User: My target is a DUF6471 domain-containing protein from Comamonadaceae: MRTRDSDFYAKHAKALVKDIREQKEVSYKELARKLEPENAHDGDVDVQMLINRVNKGKFSFAFALELLAALGVKSIDIPVPPQKRPKP

My starting binder is a nanobody: QVQLQESGGGLVQPGGSLRLSCAASGLTFRVMSMSWYRQAPGKERELVATTFFRSGITQYADSVKGRFTISRDNAKNTVSLQMNSLKPEDTAVYYCNLMALLSSSLTNYWGQGTQVTVSS

Structure prediction before any mutation:
Amino acid sequence: MRTRDSDFYAKHAKALVKDIREQKEVSYKELARKLEPENAHDGDVDVQMLINRVNKGKFSFAFALELLAALGVKSIDIPVPPQKRPKP
Amino acid sequence: QVQLQESGGGLVQPGGSLRLSCAASGLTFRVMSMSWYRQAPGKERELVATTFFRSGITQYADSVKGRFTISRDNAKNTVSLQMNSLKPEDTAVYYCNLMALLSSSLTNYWGQGTQVTVSS
């Protein structure tokens, strides 16, 4: 299903994951290893597939959770603006 | 303490322009992104524009694309929103948001908001 703003949120999700990875200084190779099933081997992880999947930005919520966990993110504060009306 | 100071709001006629600014102070951490949100009375909040500090990726809501430009001053943790070709539908309280990754938590800080009114 495509919502009205799906492309916008896909780009936003991509940017968020990329900036977290960079700030945590986790290479795509190391991220790929953290996401592989048990017994991941040195040197033979599919790094390009991971890069491509992140770049699409339309990944599942389950995959988003896996990415955040692998990057060491334990909580997200959802940006909800204040509901009070400022006076002029 | 982290403080976000917004400026540049006001009353303007349709077709006019305004430039909002948001200065972040009291930072002891690296900024991940800064954004502008807006909320009109009786409406849901909406994200207007975001700039991500490390990647440089910017994002705009479709309703403002081509009319609004977000920019940052790398030396000052300041972002601006240039708003051109303003319409009555742009009337809202505009909020500055700063997002940072603190240890393991994505954390948001908010400004107090600045009123923009577009009216004949």

Where do they meet?

Expert: All structures and outcomes here come from prediction, so real binding may differ. With each chain numbered sequentially, the binder's CDR2 loop lies against a target helix, around Lys11, His12, Ala15, Leu16 and Asp19. CDR1 meets target Asp19 and Ile20. CDR3 reaches that helix too, and pairs its backbone with the target loop from Lys74 to Asp77. Framework residues cover target Phe8 and Pro79 to Pro82.

User: Binder Phe52 rests on target His12, Ala15, Leu16 and Asp19. Binder Leu106 touches target Leu16, Ile20 and Ile76, with backbone hydrogen bonds to Ser75 and Asp77. Should F52W with L106F bind worse than the start?

Expert: No, it is predicted to bind better, and becomes the running best. Both side chains keep their neighbours, although position 106 loses its backbone bonds. The larger aromatics may fill these sites more fully, but neither can be credited alone.

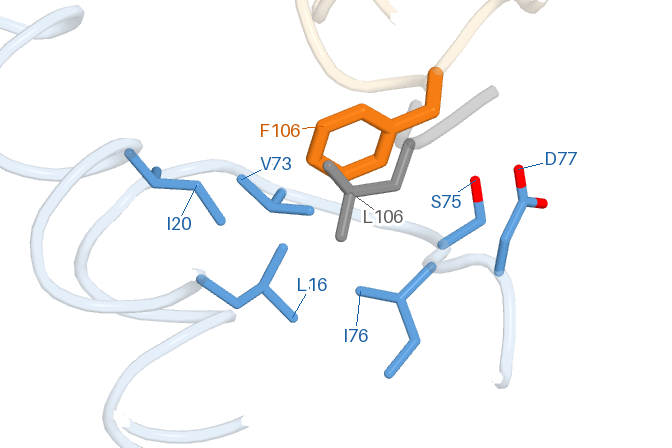
L106F beside target Leu16, Ile20 and Ile76, with the old side chain gray, the new one orange and target residues blue. In every panel, a dashed line is a polar contact in that particular model; the text follows the consensus of the predictions, so the two can differ.

User: Binder Ser55 hydrogen-bonds to target Asp19, and binder Asn108 to target Asp77. Is S55V with N108D bad news?

Expert: Yes, predicted binding suffers greatly, and no reliable pose emerges. Valine lacks serine's hydroxyl, and aspartate would put a negative charge beside target Asp77, so either could be responsible.

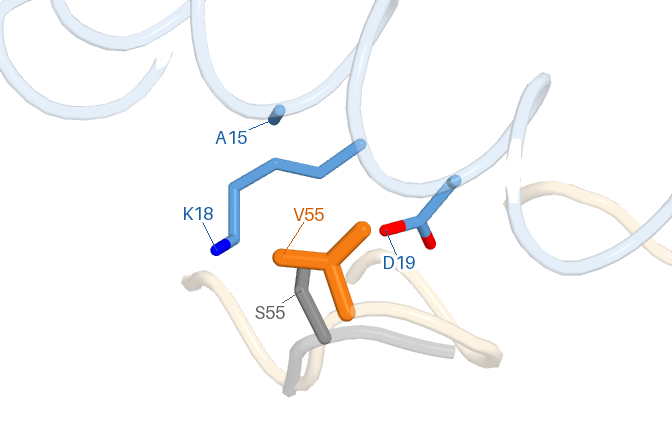
S55V laid onto the earlier pose, near target Ala15, Lys18 and Asp19.

User: Binder Thr58 bonds through its backbone to target Lys11. Combining T58A with N108Q, at the contact with target Asp77, would impair recognition. True?

Expert: True, recognition is expected to be impaired. Binder Ala58 keeps the backbone bond, but Gln108 only grazes target Asp77. The longer amide may be poorly placed for hydrogen bonding.

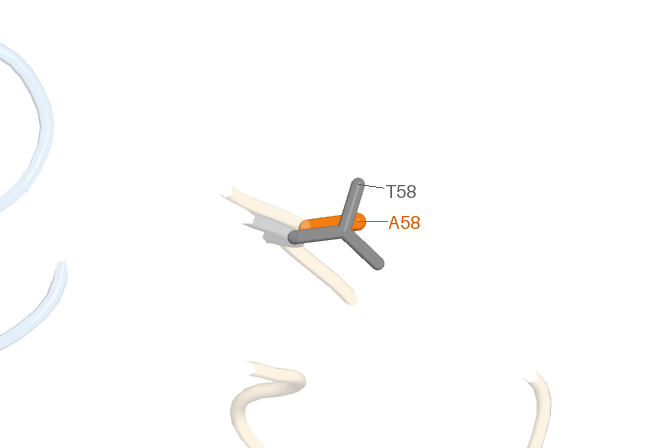
T58A, with no target residue near enough to draw.

User: At those same two contacts, rank T58G with N108I against the running best.

Expert: The running best is predicted to bind far more strongly. The variant cannot be placed with confidence. Isoleucine's side chain cannot hydrogen-bond to target Asp77, and glycine may loosen CDR2.

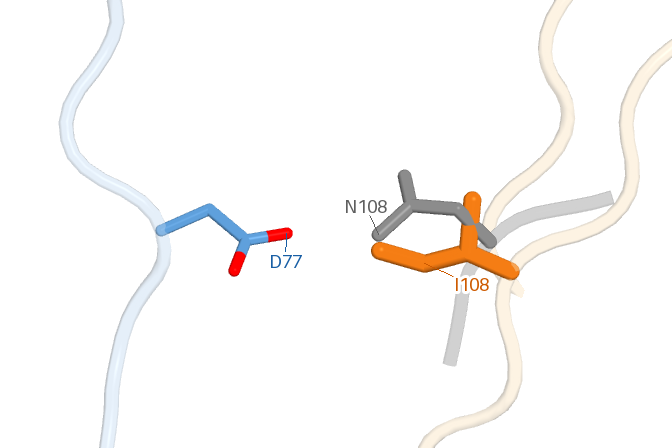
N108I laid onto the earlier pose, beside target Asp77.

User: Binder Ser105 just brushes target Ser75, while binder Phe106 sits on target Leu16, Ile20 and Ile76. Does S105Y with F106L bind more tightly or more loosely?

Expert: More loosely, in the prediction, and the pose shifts. Binder Tyr105 meets target Lys74 and Ser75. Binder Leu106 regains its backbone bonds but loses target Ile20, as does binder Met32. Poorer coverage of that hydrophobic residue may outweigh the gains.

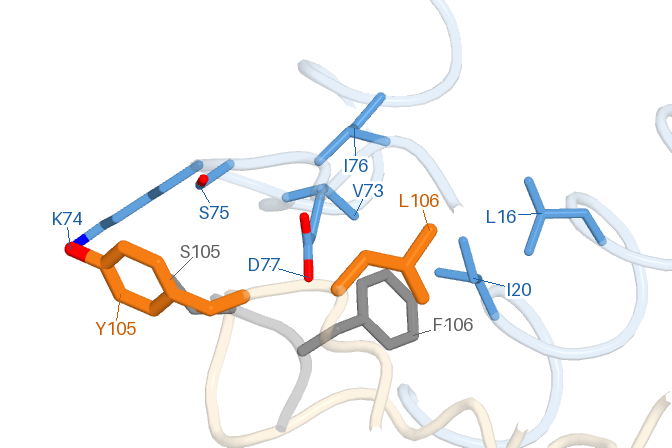
F106L and S105Y with target Leu16, Ile20, Lys74, Ser75 and Ile76.

User: Binder Arg30 touches target Gln23 and forms a salt bridge with Glu25. Binder Arg54 lies against target Asp19 and Glu22. Does R30K with R54G leave binding unchanged?

Expert: Yes, computed binding is about the same, and the running best stays. Binder Lys30 keeps target Gln23 but loses the salt bridge, and binder Gly54 retains only a backbone bond to target Asp19. This suggests neither arginine side chain is essential.

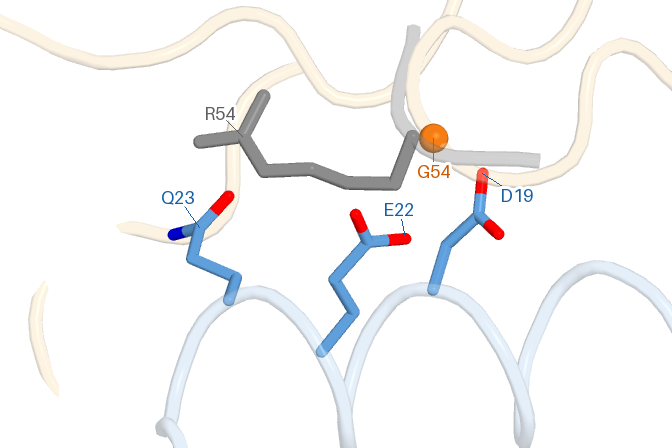
R54G with target Asp19, Glu22 and Gln23.

User: Binder Ile57 nestles against target Lys11, Lys14 and Ala15, and binder Ser103 makes a backbone bond to target Lys24. Should I57L with S103V bind worse than the running best?

Expert: Yes, it is predicted to be far worse, with no dependable pose. Leucine's different branching may fit the helix poorly, or valine may strain CDR3.

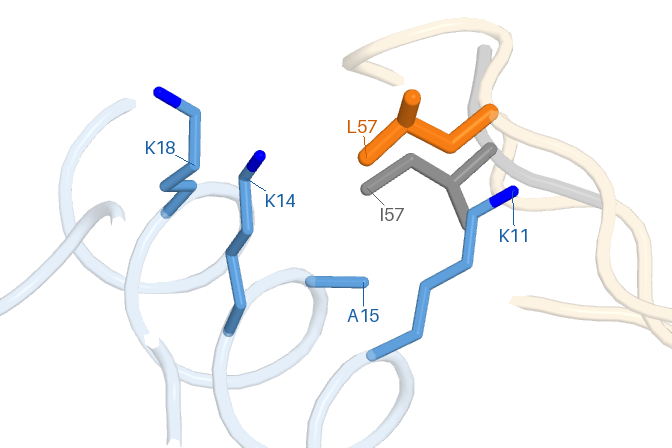
I57L with target Lys11, Lys14, Ala15 and Lys18.

User: Binder Met32 contacts target Asp19, Ile20 and Gln23, sharing Ile20 with binder Phe106. Is M32I with F106M bad news?

Expert: Yes, modelled binding drops sharply. Binder Met106 keeps the ring's three hydrophobic partners and recovers the backbone bonds, but binder Ile32 and Leu101 both lose target Ile20. A shorter side chain at 32 and a floppier one at 106 may seal this patch less well.

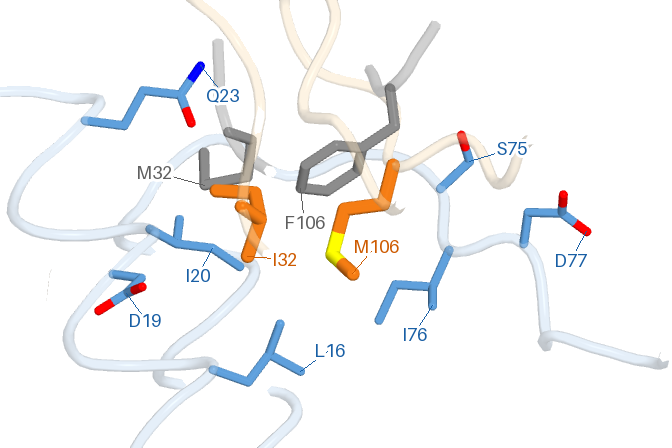
F106M and M32I with target Leu16, Asp19, Ile20, Gln23 and Ile76.

User: R30P with I57F changes the residue bridging to target Glu25 and the one against target Lys11, Lys14 and Ala15. That would impair recognition. True?

Expert: True, predicted recognition is severely impaired, and the placement is uncertain. Proline may distort CDR1, or phenylalanine may be too bulky against the helix.

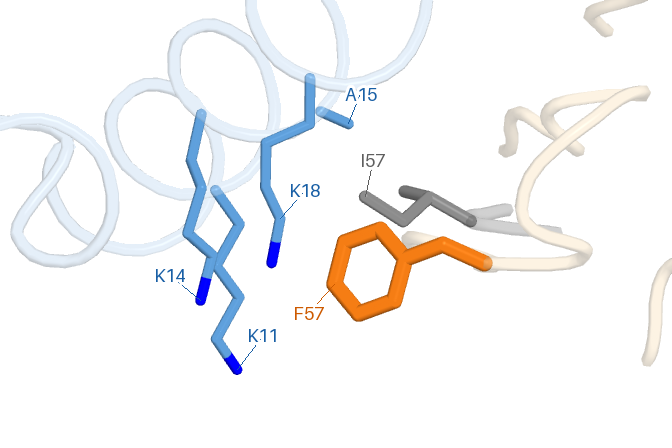
I57F with target Lys11, Lys14, Ala15 and Lys18.

User: S103K changes the backbone partner of target Lys24, and F106Y the ring on target Leu16, Ile20 and Ile76. Which binds more strongly, this variant or the running best?

Expert: The running best, by a wide predicted margin. Without a trustworthy pose the cause is unclear, but tyrosine may bury a hydroxyl among hydrophobic residues, and the new lysine may repel target Lys24.

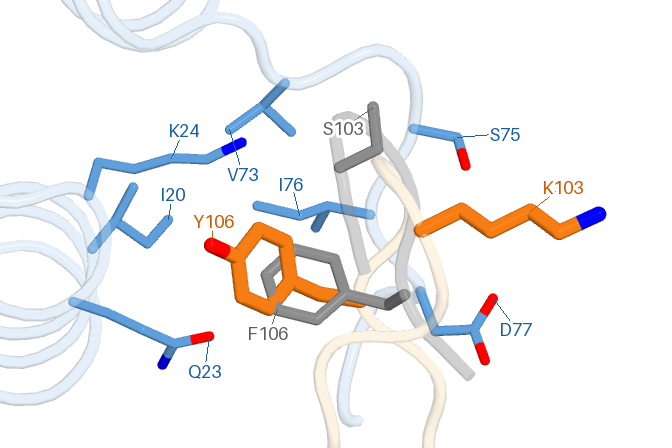
F106Y and S103K with target Ile20, Gln23, Lys24 and Ile76.

User: R30K with T58Y alters the partner of target Gln23 and Glu25, and the backbone partner of target Lys11. Is binding tighter or looser?

Expert: It is predicted to be tighter, so both mutations join F52W and L106F in the running best. Binder Lys30 loses the salt bridge, and Tyr58 keeps just the backbone bond. Elsewhere, binder Arg38, Glu44 and Glu46 gain contacts with target Pro82, Val80 and Pro81, respectively. That framework packing may help, but contacts at the mutated positions do not explain the gain.

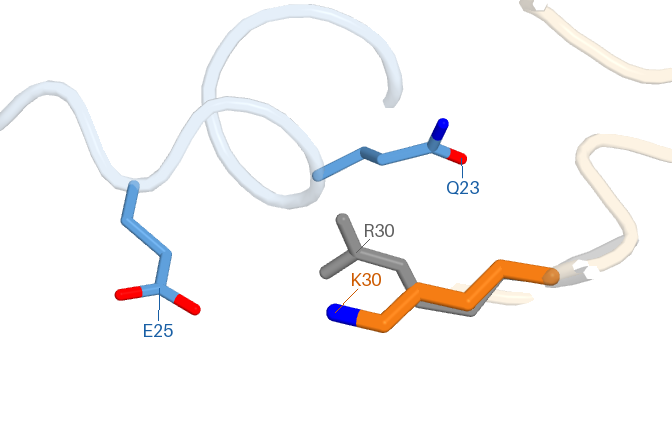
R30K with target Gln23 and Glu25.

User: Binder Lys30 now touches target Gln23. Binder Leu101 covers target Ile20 and Val73, with a backbone bond to Gln23. Does K30S with L101S leave binding unchanged?

Expert: No, expected binding falls steeply, and the binder shifts. Its Ser30 hardly reaches target Gln23, while its Ser101 hydrogen-bonds there but gives up both hydrophobic contacts. The newly gained framework contacts also go. Losing leucine's nonpolar bulk is a plausible cause.

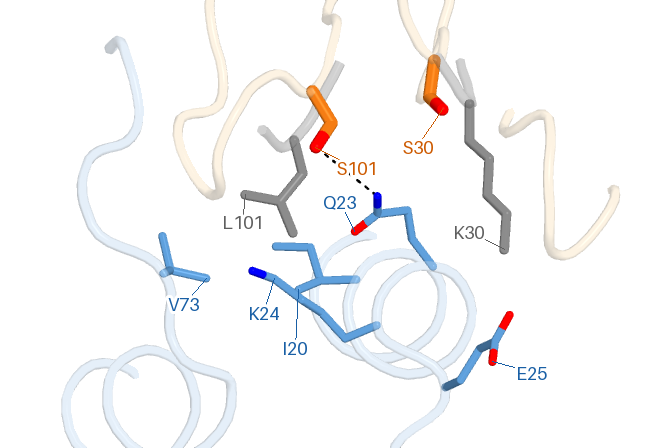
L101S and K30S with target Ile20, Gln23, Glu25 and Val73.

User: Binder Ile57 now spans target Lys11, Lys14, Ala15 and Lys18, and binder Ser105 still skims target Ser75. Should I57T with S105L bind worse than the running best?

Expert: Yes, far worse by prediction, with no convincing arrangement of the pair. Threonine may offer too little nonpolar surface to the helix, though leucine could also disturb CDR3.

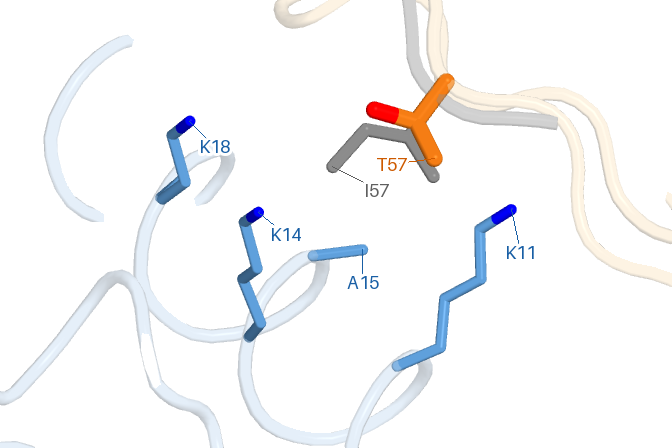
I57T with target Lys11, Lys14, Ala15 and Lys18.

User: Binder Trp52 covers target His12, Ala15, Leu16 and Asp19, and binder Tyr58 has its backbone bond to target Lys11. Is W52M with Y58E bad news?

Expert: Yes, computed binding suffers badly, and no clear pose forms. Methionine probably cannot replace tryptophan's broad face, but its effect cannot be separated from that of the added charge.

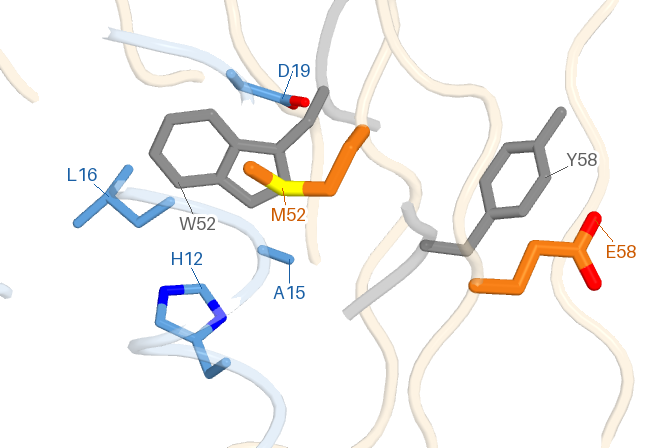
W52M and Y58E with target His12, Ala15, Leu16 and Asp19.

User: R54K changes the residue on target Asp19 and Glu22, and F106Q the one on target Leu16, Ile20 and Ile76. Together they would impair recognition. True?

Expert: True, a large loss is predicted. Binder Lys54 keeps arginine's contacts and adds target Gln23. Binder Gln106 bonds to the backbone of target Ser75 and Asp77 but loses Ile20. A polar amide probably suits this hydrophobic patch poorly.

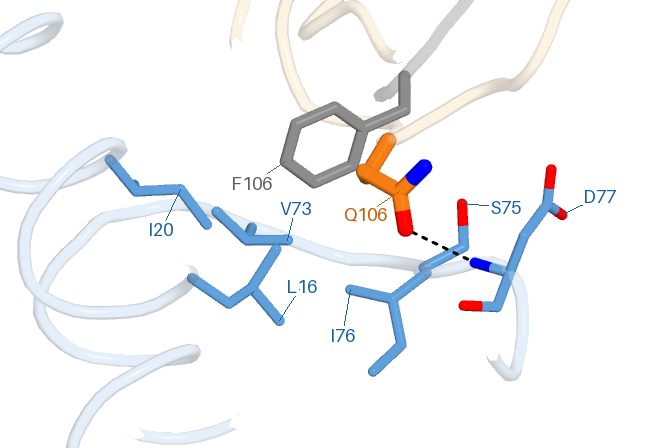
F106Q with target Leu16, Ile20, Ser75, Ile76 and Asp77.

User: At those same contacts, how does R54E with F106L rank against the running best?

Expert: The running best is expected to bind much more strongly. Binder Glu54 sits near target Glu22, where like charges may repel. Binder Leu106 touches all three hydrophobic partners and restores the backbone bonds, yet may fill the space less well than phenylalanine.

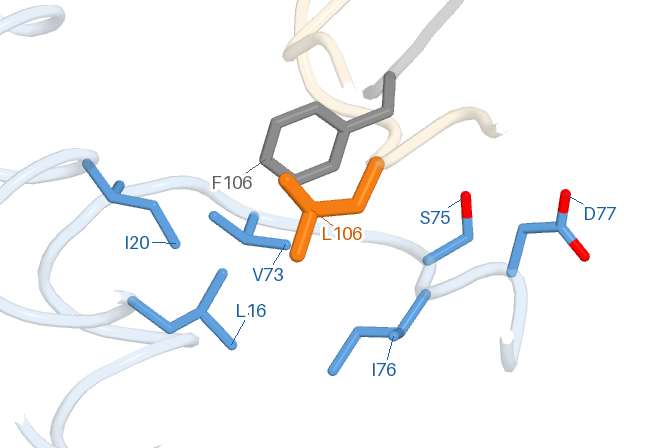
F106L with target Leu16, Ile20, Ser75, Ile76 and Asp77.

User: Which design is best overall?

Expert: The one carrying R30K, F52W, T58Y and L106F. It is predicted to bind far better than the start, with moderate confidence in its interface.

Its sequence is: QVQLQESGGGLVQPGGSLRLSCAASGLTFKVMSMSWYRQAPGKERELVATTWFRSGIYQYADSVKGRFTISRDNAKNTVSLQMNSLKPEDTAVYYCNLMALLSSSFTNYWGQGTQVTVSS

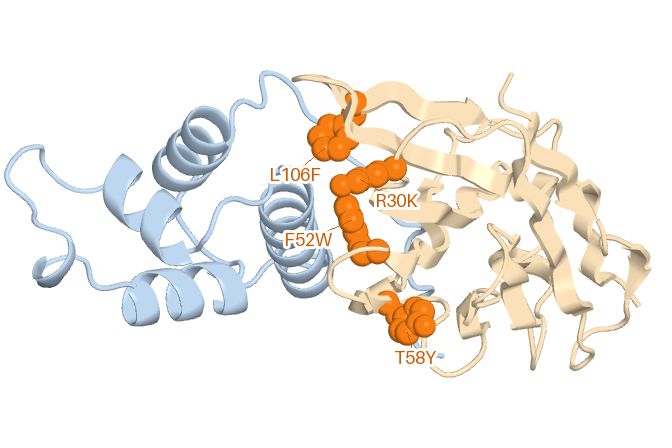
The final complex, with the target pale blue, the binder pale orange and side chains that differ from the start as orange spheres.

User: What does this target want from a binder?

Expert: Because the mutations come in pairs, preferences at single positions are inferences. The predictions favor hydrophobic coverage of target Leu16, Ile20 and Ile76 by binder Phe106, with binder Met32 and Leu101 also closing over Ile20. Along the helix, they favor a broad aromatic at binder position 52 and isoleucine at 57.

They also favor keeping short polar partners for the target's aspartates: binder Ser55 for Asp19 and binder Asn108 for Asp77. Binder Lys30 and Tyr58 do well together, while the salt bridge to target Glu25 looks dispensable.

The changes to avoid in the binder are acidic side chains beside target Glu22 or Asp77, bulkier replacements for serines 103 and 105, and polar residues at 101 or 106. Every variant that trades the binder's Phe106 for extra backbone hydrogen bonds is predicted to bind worse, so keeping that ring on the hydrophobic patch looks like the priority.